Substitutions in a minibinder against a Planctomycetota (2Fe-2S)-binding protein

Target, a (2Fe-2S)-binding protein from a Planctomycetota bacterium, or possibly one domain of it: MRTPRVVFGDTVVPATPGHDLLALLLSAQADIQYLCMGGSCGTCRVQIRAGRAHLAPMGEAEQALLPDSDGGERLACQALVIGDGDVVVAQE

Starting design, a 72-residue minibinder: PFEKYKKEFGKYIPNAEELVEKIEKKAEEEGVSEEVVEKIMEKQAKHVQSPEEAEEALKNILNFIPKLPPPN

The site comprises a target helix carrying L22, A23, L24, L26 and S27, together with loop residues H19 and Y34 to M37. Binder helix 3 runs from target L26 and S27 along the Y34 to M37 loop, helix 4 sets F64 between the target helix and M37, and the binder's tail lays L68 and P69 against that helix. All structures and outcomes here are computed predictions, with no experimental confirmation. Each step modifies the running best, initially the starting design, and is compared with it.

Step 1. E35Q and K39R, in helix 3, leave predicted binding about the same. Binder Q35 only grazes target Q29, as the glutamate does. R39 replaces the lysine's glancing contacts with packing against target Q29 and a hydrogen bond to its backbone, but the pair brings no net benefit and is not kept.

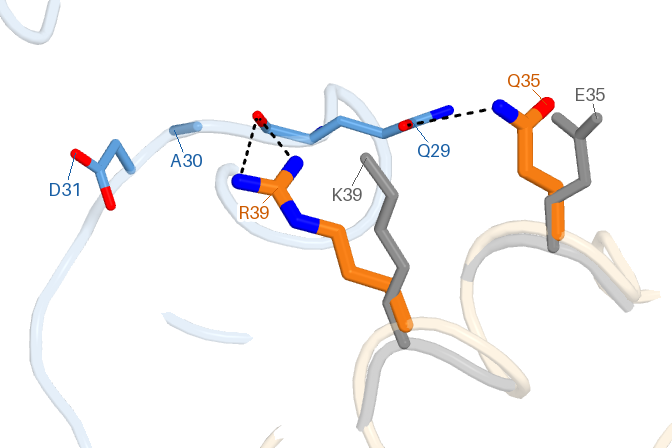
K39R and E35Q beside target Q29, A30 and D31, with old side chains gray, new ones orange and target residues blue. Throughout, dashed lines are the polar contacts of just the one model drawn; the text goes by what most predictions agree on, which may be fewer bonds.

Step 2. E35M makes no appreciable difference to predicted binding. Methionine, like glutamate, merely brushes target Q29, which suggests that the charge at binder position 35 matters little in this design. The starting design remains the running best.

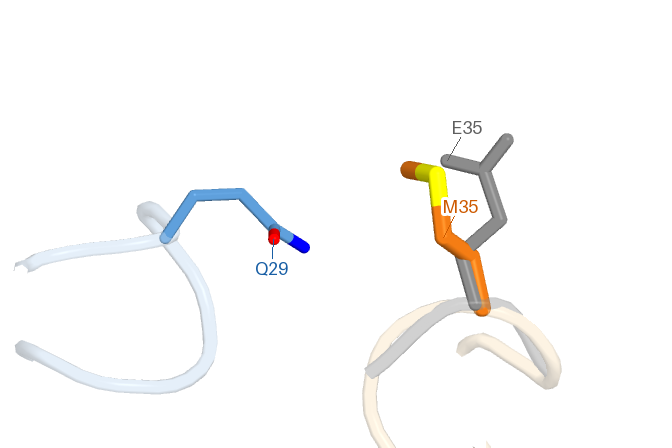
E35M next to target Q29.

Step 3. With N60Y, F64P and K67E in helix 4, predicted binding is much weaker. Beforehand, binder N60 hydrogen-bonds to the target C36 backbone, F64 rests against target L22, A23, L26 and M37, and the K67 backbone bonds to target H19. The variant cannot be placed reliably on the target. Proline removes a large hydrophobic ring and tends to break helices, making it a plausible cause, though its effect is not isolated.

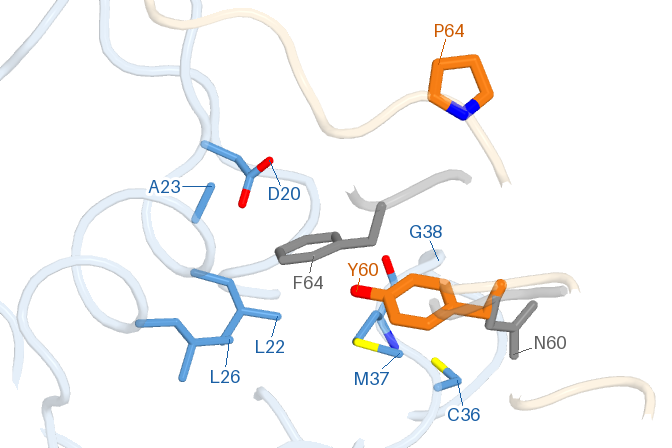
F64P and N60Y laid onto the earlier design's pose, near target L22, A23, L26, C36 and M37.

Step 4. The variant with K22E, E53Q and F64M is predicted to bind more weakly. Binder positions 22 (helix 2) and 53 (helix 4) have no persistent target contact before or after. M64 retains target L22, A23 and M37 but loses L26, and binder I40 parts from target Y34. A flexible methionine may fill this patch less well than a ring, although the other substitutions could act through the fold.

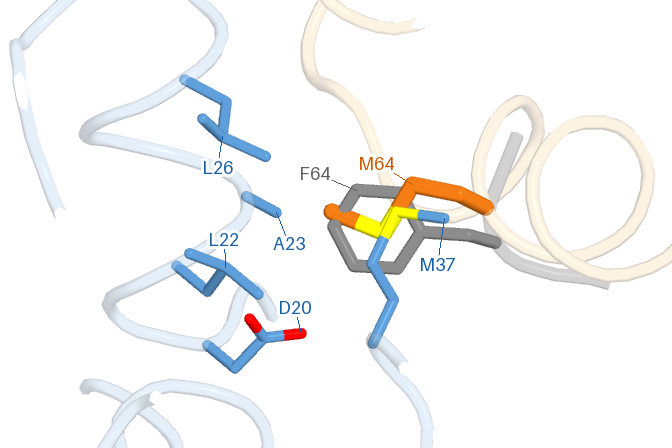
F64M among target D20, L22, A23, L26 and M37.

Step 5. I40F, in helix 3, weakens predicted binding. Phenylalanine keeps the isoleucine's contacts with target L26 and M37 but not Y34. Binder V36 also loses target S27 and binder Q44 loses target M37, while K43 gains a hydrogen bond to the target Y34 backbone. These scattered changes suggest that the bulkier ring alters how the helix sits.

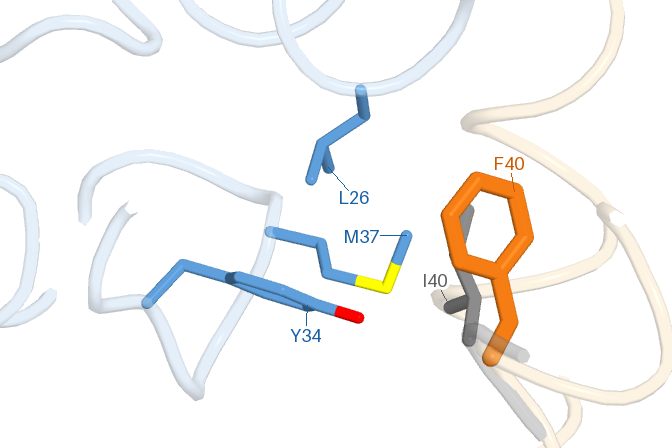
I40F with target L26, Y34 and M37.

Step 6. K43H, also in helix 3, gives a design predicted to bind more tightly. Lysine simply lies against target Y34, whereas histidine both packs there and hydrogen-bonds to its backbone. A compact ring may hold its polar group in place more readily than a long, mobile chain, apparently outweighing the loss of contact between binder I40 and target Y34. K43H is carried forward.

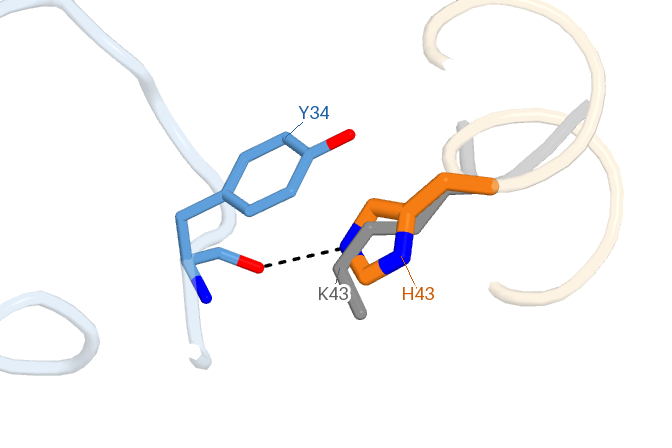
K43H beside target Y34.

Step 7. Predicted binding is weaker with E35G and H43I. In the running best, binder E35 now packs against and hydrogen-bonds to target Q29, and glycine does neither. I43 still touches target Y34 but cannot bond to its backbone. Binder I40 regains target Y34, while P69 loses target L24. The missing hydrogen bonds and glycine's low helix propensity could all contribute.

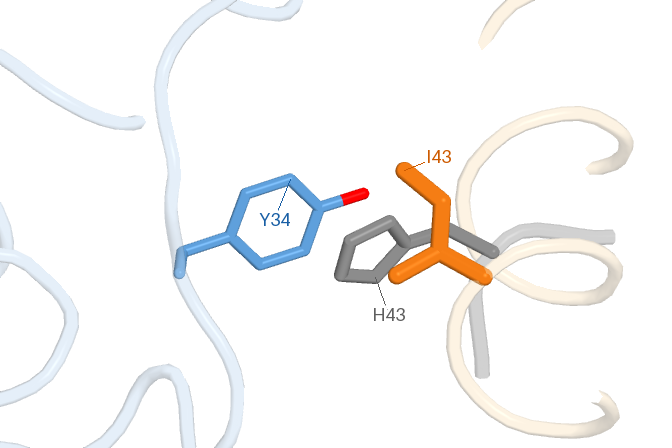
H43I beside target Y34.

Step 8. F64Y leaves predicted binding essentially unchanged. Tyrosine preserves the packing with target L22, A23 and M37 and adds hydrogen bonds to target D20 and the A23 backbone. However, it gives up target L26, and binder Q44 loses target M37, so polar gains may be offset by poorer packing. The substitution is not kept at this step.

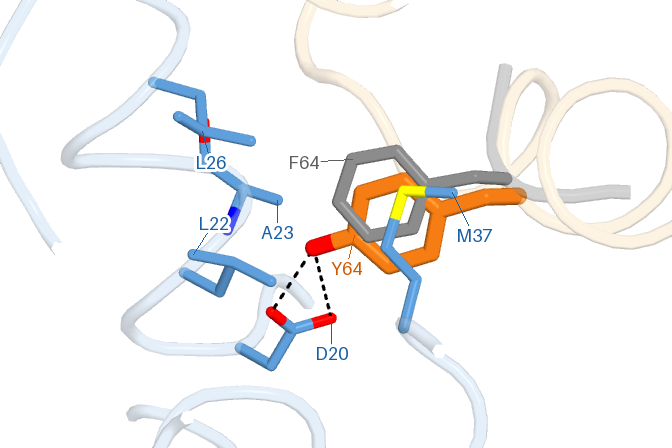
F64Y among target D20, L22, A23, L26 and M37.

Step 9. Combining E35W, K39L and I40A makes predicted binding far weaker. In the running best, binder E35 and K39 hydrogen-bond to target Q29, the latter to its backbone, and I40 covers target L26 and M37. The variant has no dependable modelled placement, so its contacts are unknown. Alanine could leave a gap in the hydrophobic interface just as Q29 loses its polar partners.

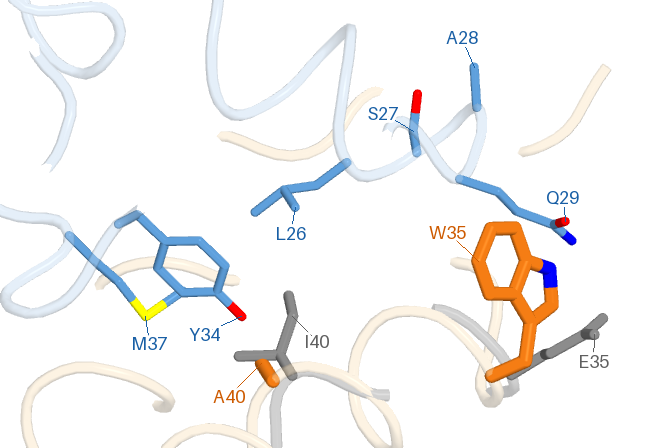
I40A and E35W with target L26, Q29, Y34 and M37.

Step 10. A design carrying E35D, F64Y and K67F is predicted to bind more weakly. The shorter D35 loses hold of target Q29. Y64 behaves much as in step 8, and F67 keeps the hydrogen bond to target H19, which uses the binder's backbone. Since F64Y alone is neutral, the cost probably involves E35D, K67F or both.

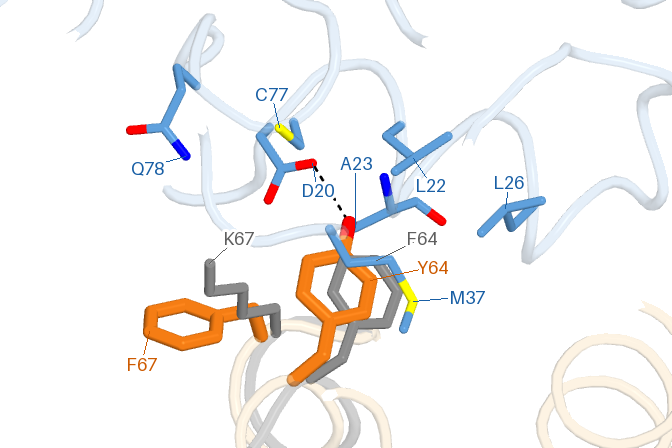
F64Y and K67F near target D20, L22, A23, M37, C77 and Q78.

Step 11. L68V, in the loop after helix 4, results in weaker predicted binding. Leucine rests on target A23, whereas valine meets target S27 instead. The longer leucine seems better able to cover the small, nonpolar alanine, and contact with a polar serine may be a poor exchange.

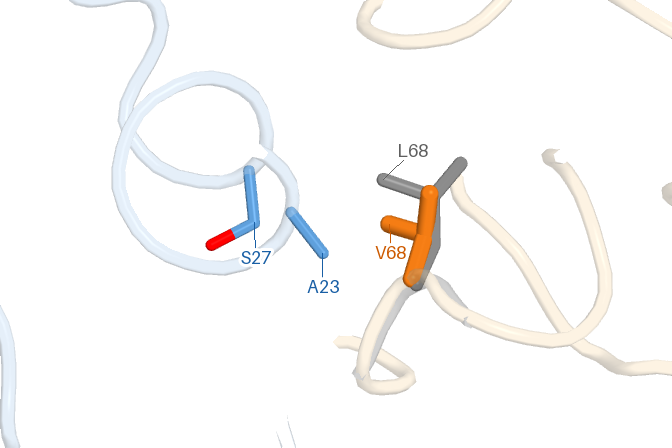
L68V with target A23 and S27.

Step 12. With E35Y, V36H and K39N in helix 3, the binder is predicted to bind far more weakly. Y35 maintains packing and hydrogen bonding with target Q29, and H36 stays on target S27 while adding a bond to its backbone. N39, however, loses the bond to the target Q29 backbone and scarcely reaches that residue, and binder P69 loses target L24. These mixed changes do not explain so large a drop.

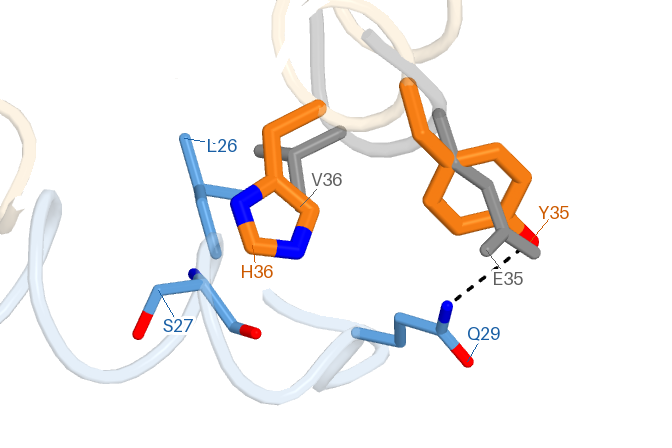
V36H and E35Y near target L26, S27 and Q29.

Step 13. A27V, K39R and F64Y together make predicted binding stronger. Binder position 27, in helix 2, has no lasting target contact with either side chain. R39 lies against target Q29 without the lysine's backbone bond. Y64 packs against target D20 and bonds to it and the A23 backbone, again giving up L26, while binder Q44 loses target M37. F64Y is neutral alone, as is K39R alongside E35Q in step 1, so the gain may reflect valine supporting the fold or the combination itself. All three are carried forward.

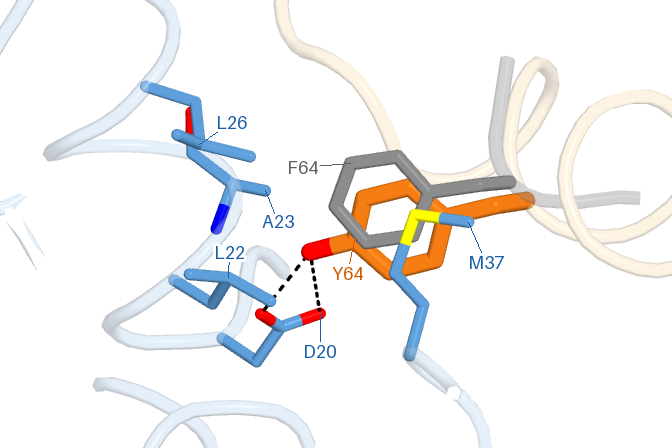
F64Y with target D20, L22, A23, L26 and M37.

Step 14. Predicted binding becomes weaker with N60R. Arginine touches target C36 but lacks the asparagine's hydrogen bond to its backbone, and binder Y64 stops packing against target D20. The short amide appears to match the distance to that backbone better than a long, charged side chain does.

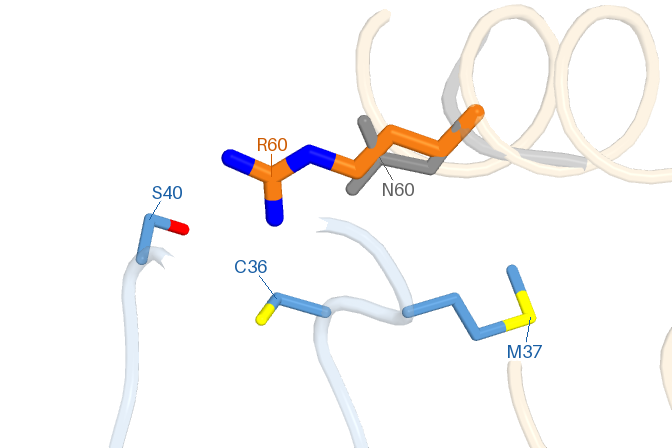
N60R near target C36, M37 and S40.

Step 15. V36L, R39L and Y64H give much weaker predicted binding. Binder L36 reaches target L26 as well as S27, but L39 leaves target Q29 and only skims L26 and Y34. H64 still bonds to target D20 and touches M37, adding the M37 backbone and C77 as partners while abandoning L22 and A23. Binder P69 loses target S27. Poorer coverage of the target helix is a reasonable explanation, though no single substitution can be blamed.

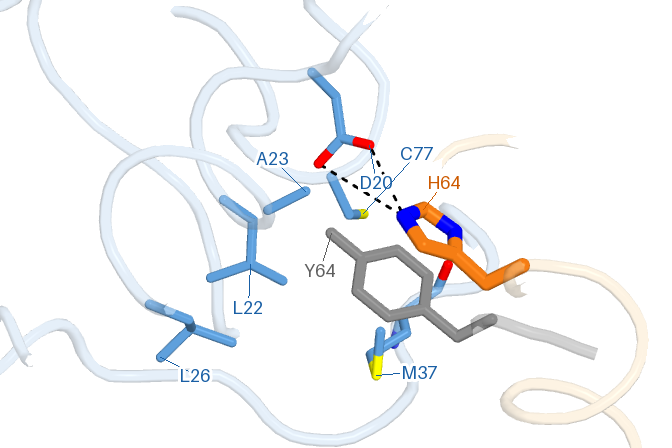
Y64H among target D20, L22, A23, M37 and C77.

Step 16. The variant with F2P and L62I is predicted to bind more tightly. Neither binder position 2, at the start of helix 1, nor 62, in helix 4, holds a consistent target contact before or after, so the interface offers no explanation. Proline is well tolerated at the beginning of a helix and isoleucine could adjust internal packing, making an effect on the fold conceivable. Both join the running best.

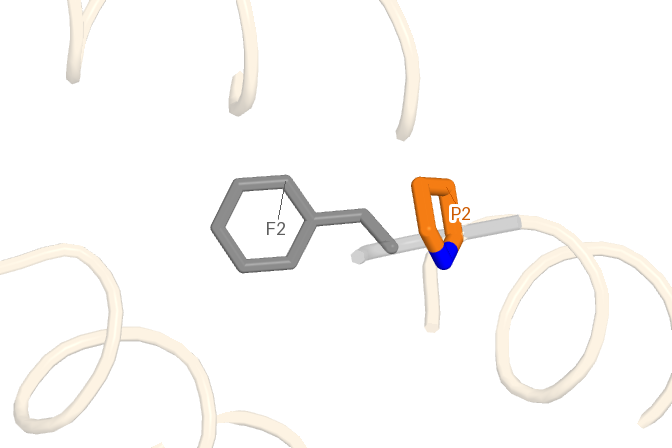
F2P, with no target residue close enough to be drawn.

Step 17. N60Q and P69A sharply weaken predicted binding. Like arginine in step 14, glutamine touches target C36 without bonding to its backbone. A69 bonds through its own backbone to target H19 but forfeits the proline's packing across target H19, A23, L24 and S27. A new hydrogen bond from binder H43 to target Y34, and contact between binder P71 and target T16, evidently do not compensate. Either substitution, or both, may be responsible.

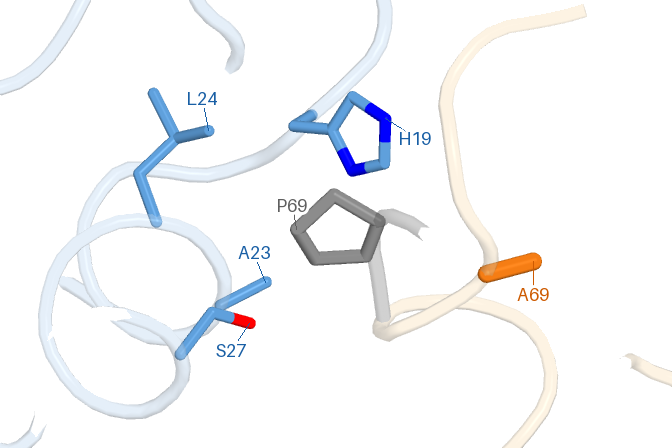
P69A with target H19, A23, L24 and S27.

Step 18. With I40L and H43Y, predicted binding is weaker. L40 keeps target M37 but exchanges L26 for Y34, while Y43 reproduces the histidine's packing and backbone bond at target Y34. The loss of L26 suggests that side-chain shape matters at position 40, although the larger ring at 43 may carry its own cost.

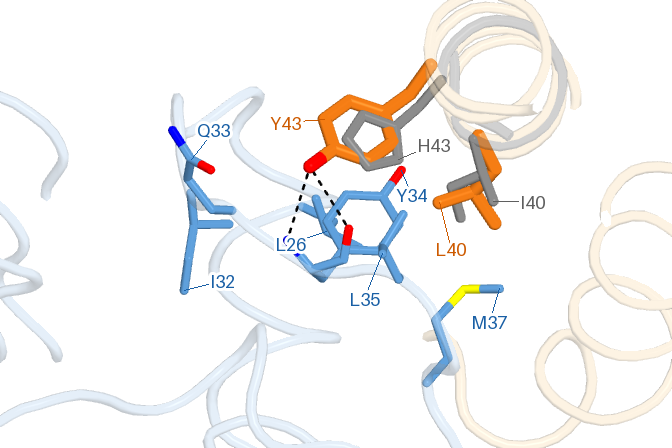
I40L and H43Y near target L26, Y34, L35 and M37.

The best design overall comes from step 16. It carries F2P, A27V, K39R, K43H, L62I and F64Y, has a confidently modelled interface, and is predicted to bind far more tightly than the starting design.

Final design: PPEKYKKEFGKYIPNAEELVEKIEKKVEEEGVSEEVVERIMEHQAKHVQSPEEAEEALKNIINYIPKLPPPN

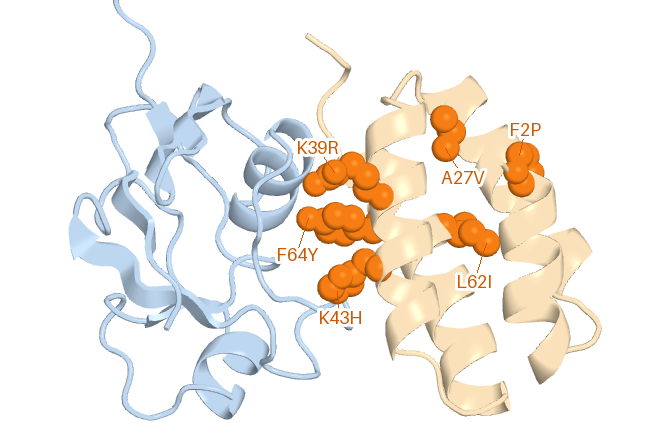
The final complex, with the target pale blue, the binder pale orange and side chains that differ from the start as orange spheres.

The predictions favor a binder that closely covers the hydrophobic surface formed by target L22, A23, L26 and M37. Binder position 40 does best as isoleucine, and position 64 as phenylalanine or tyrosine, the latter also reaching target D20. In the tail, L68 covers target A23 and P69 spreads across target H19 and the adjoining helix, where binder V36 also meets S27.

Around this surface, the predictions favor polar side chains sized to meet the target's loop backbone: binder H43 at target Y34, Q44 at L35 and N60 at C36. Binder H47 also rests on target L35, though neither it nor Q44 is varied. Near target Q29, the favored designs have glutamate at binder position 35 and lysine or arginine at 39, although the starting design tolerates glutamine or methionine at 35. Away from the interface, binder P2, V27 and I62 accompany predicted gains, but none is tested alone.

The clearest substitutions to avoid are I40F, N60R and L68V, each of which weakens predicted binding by itself. With less certainty, because they occur only in combinations, the predictions also disfavor proline, methionine or histidine at binder position 64, alanine at 40 or 69, and shorter side chains facing target Q29. An added hydrogen bond does not ensure stronger predicted binding, and is best weighed against any packing lost with it.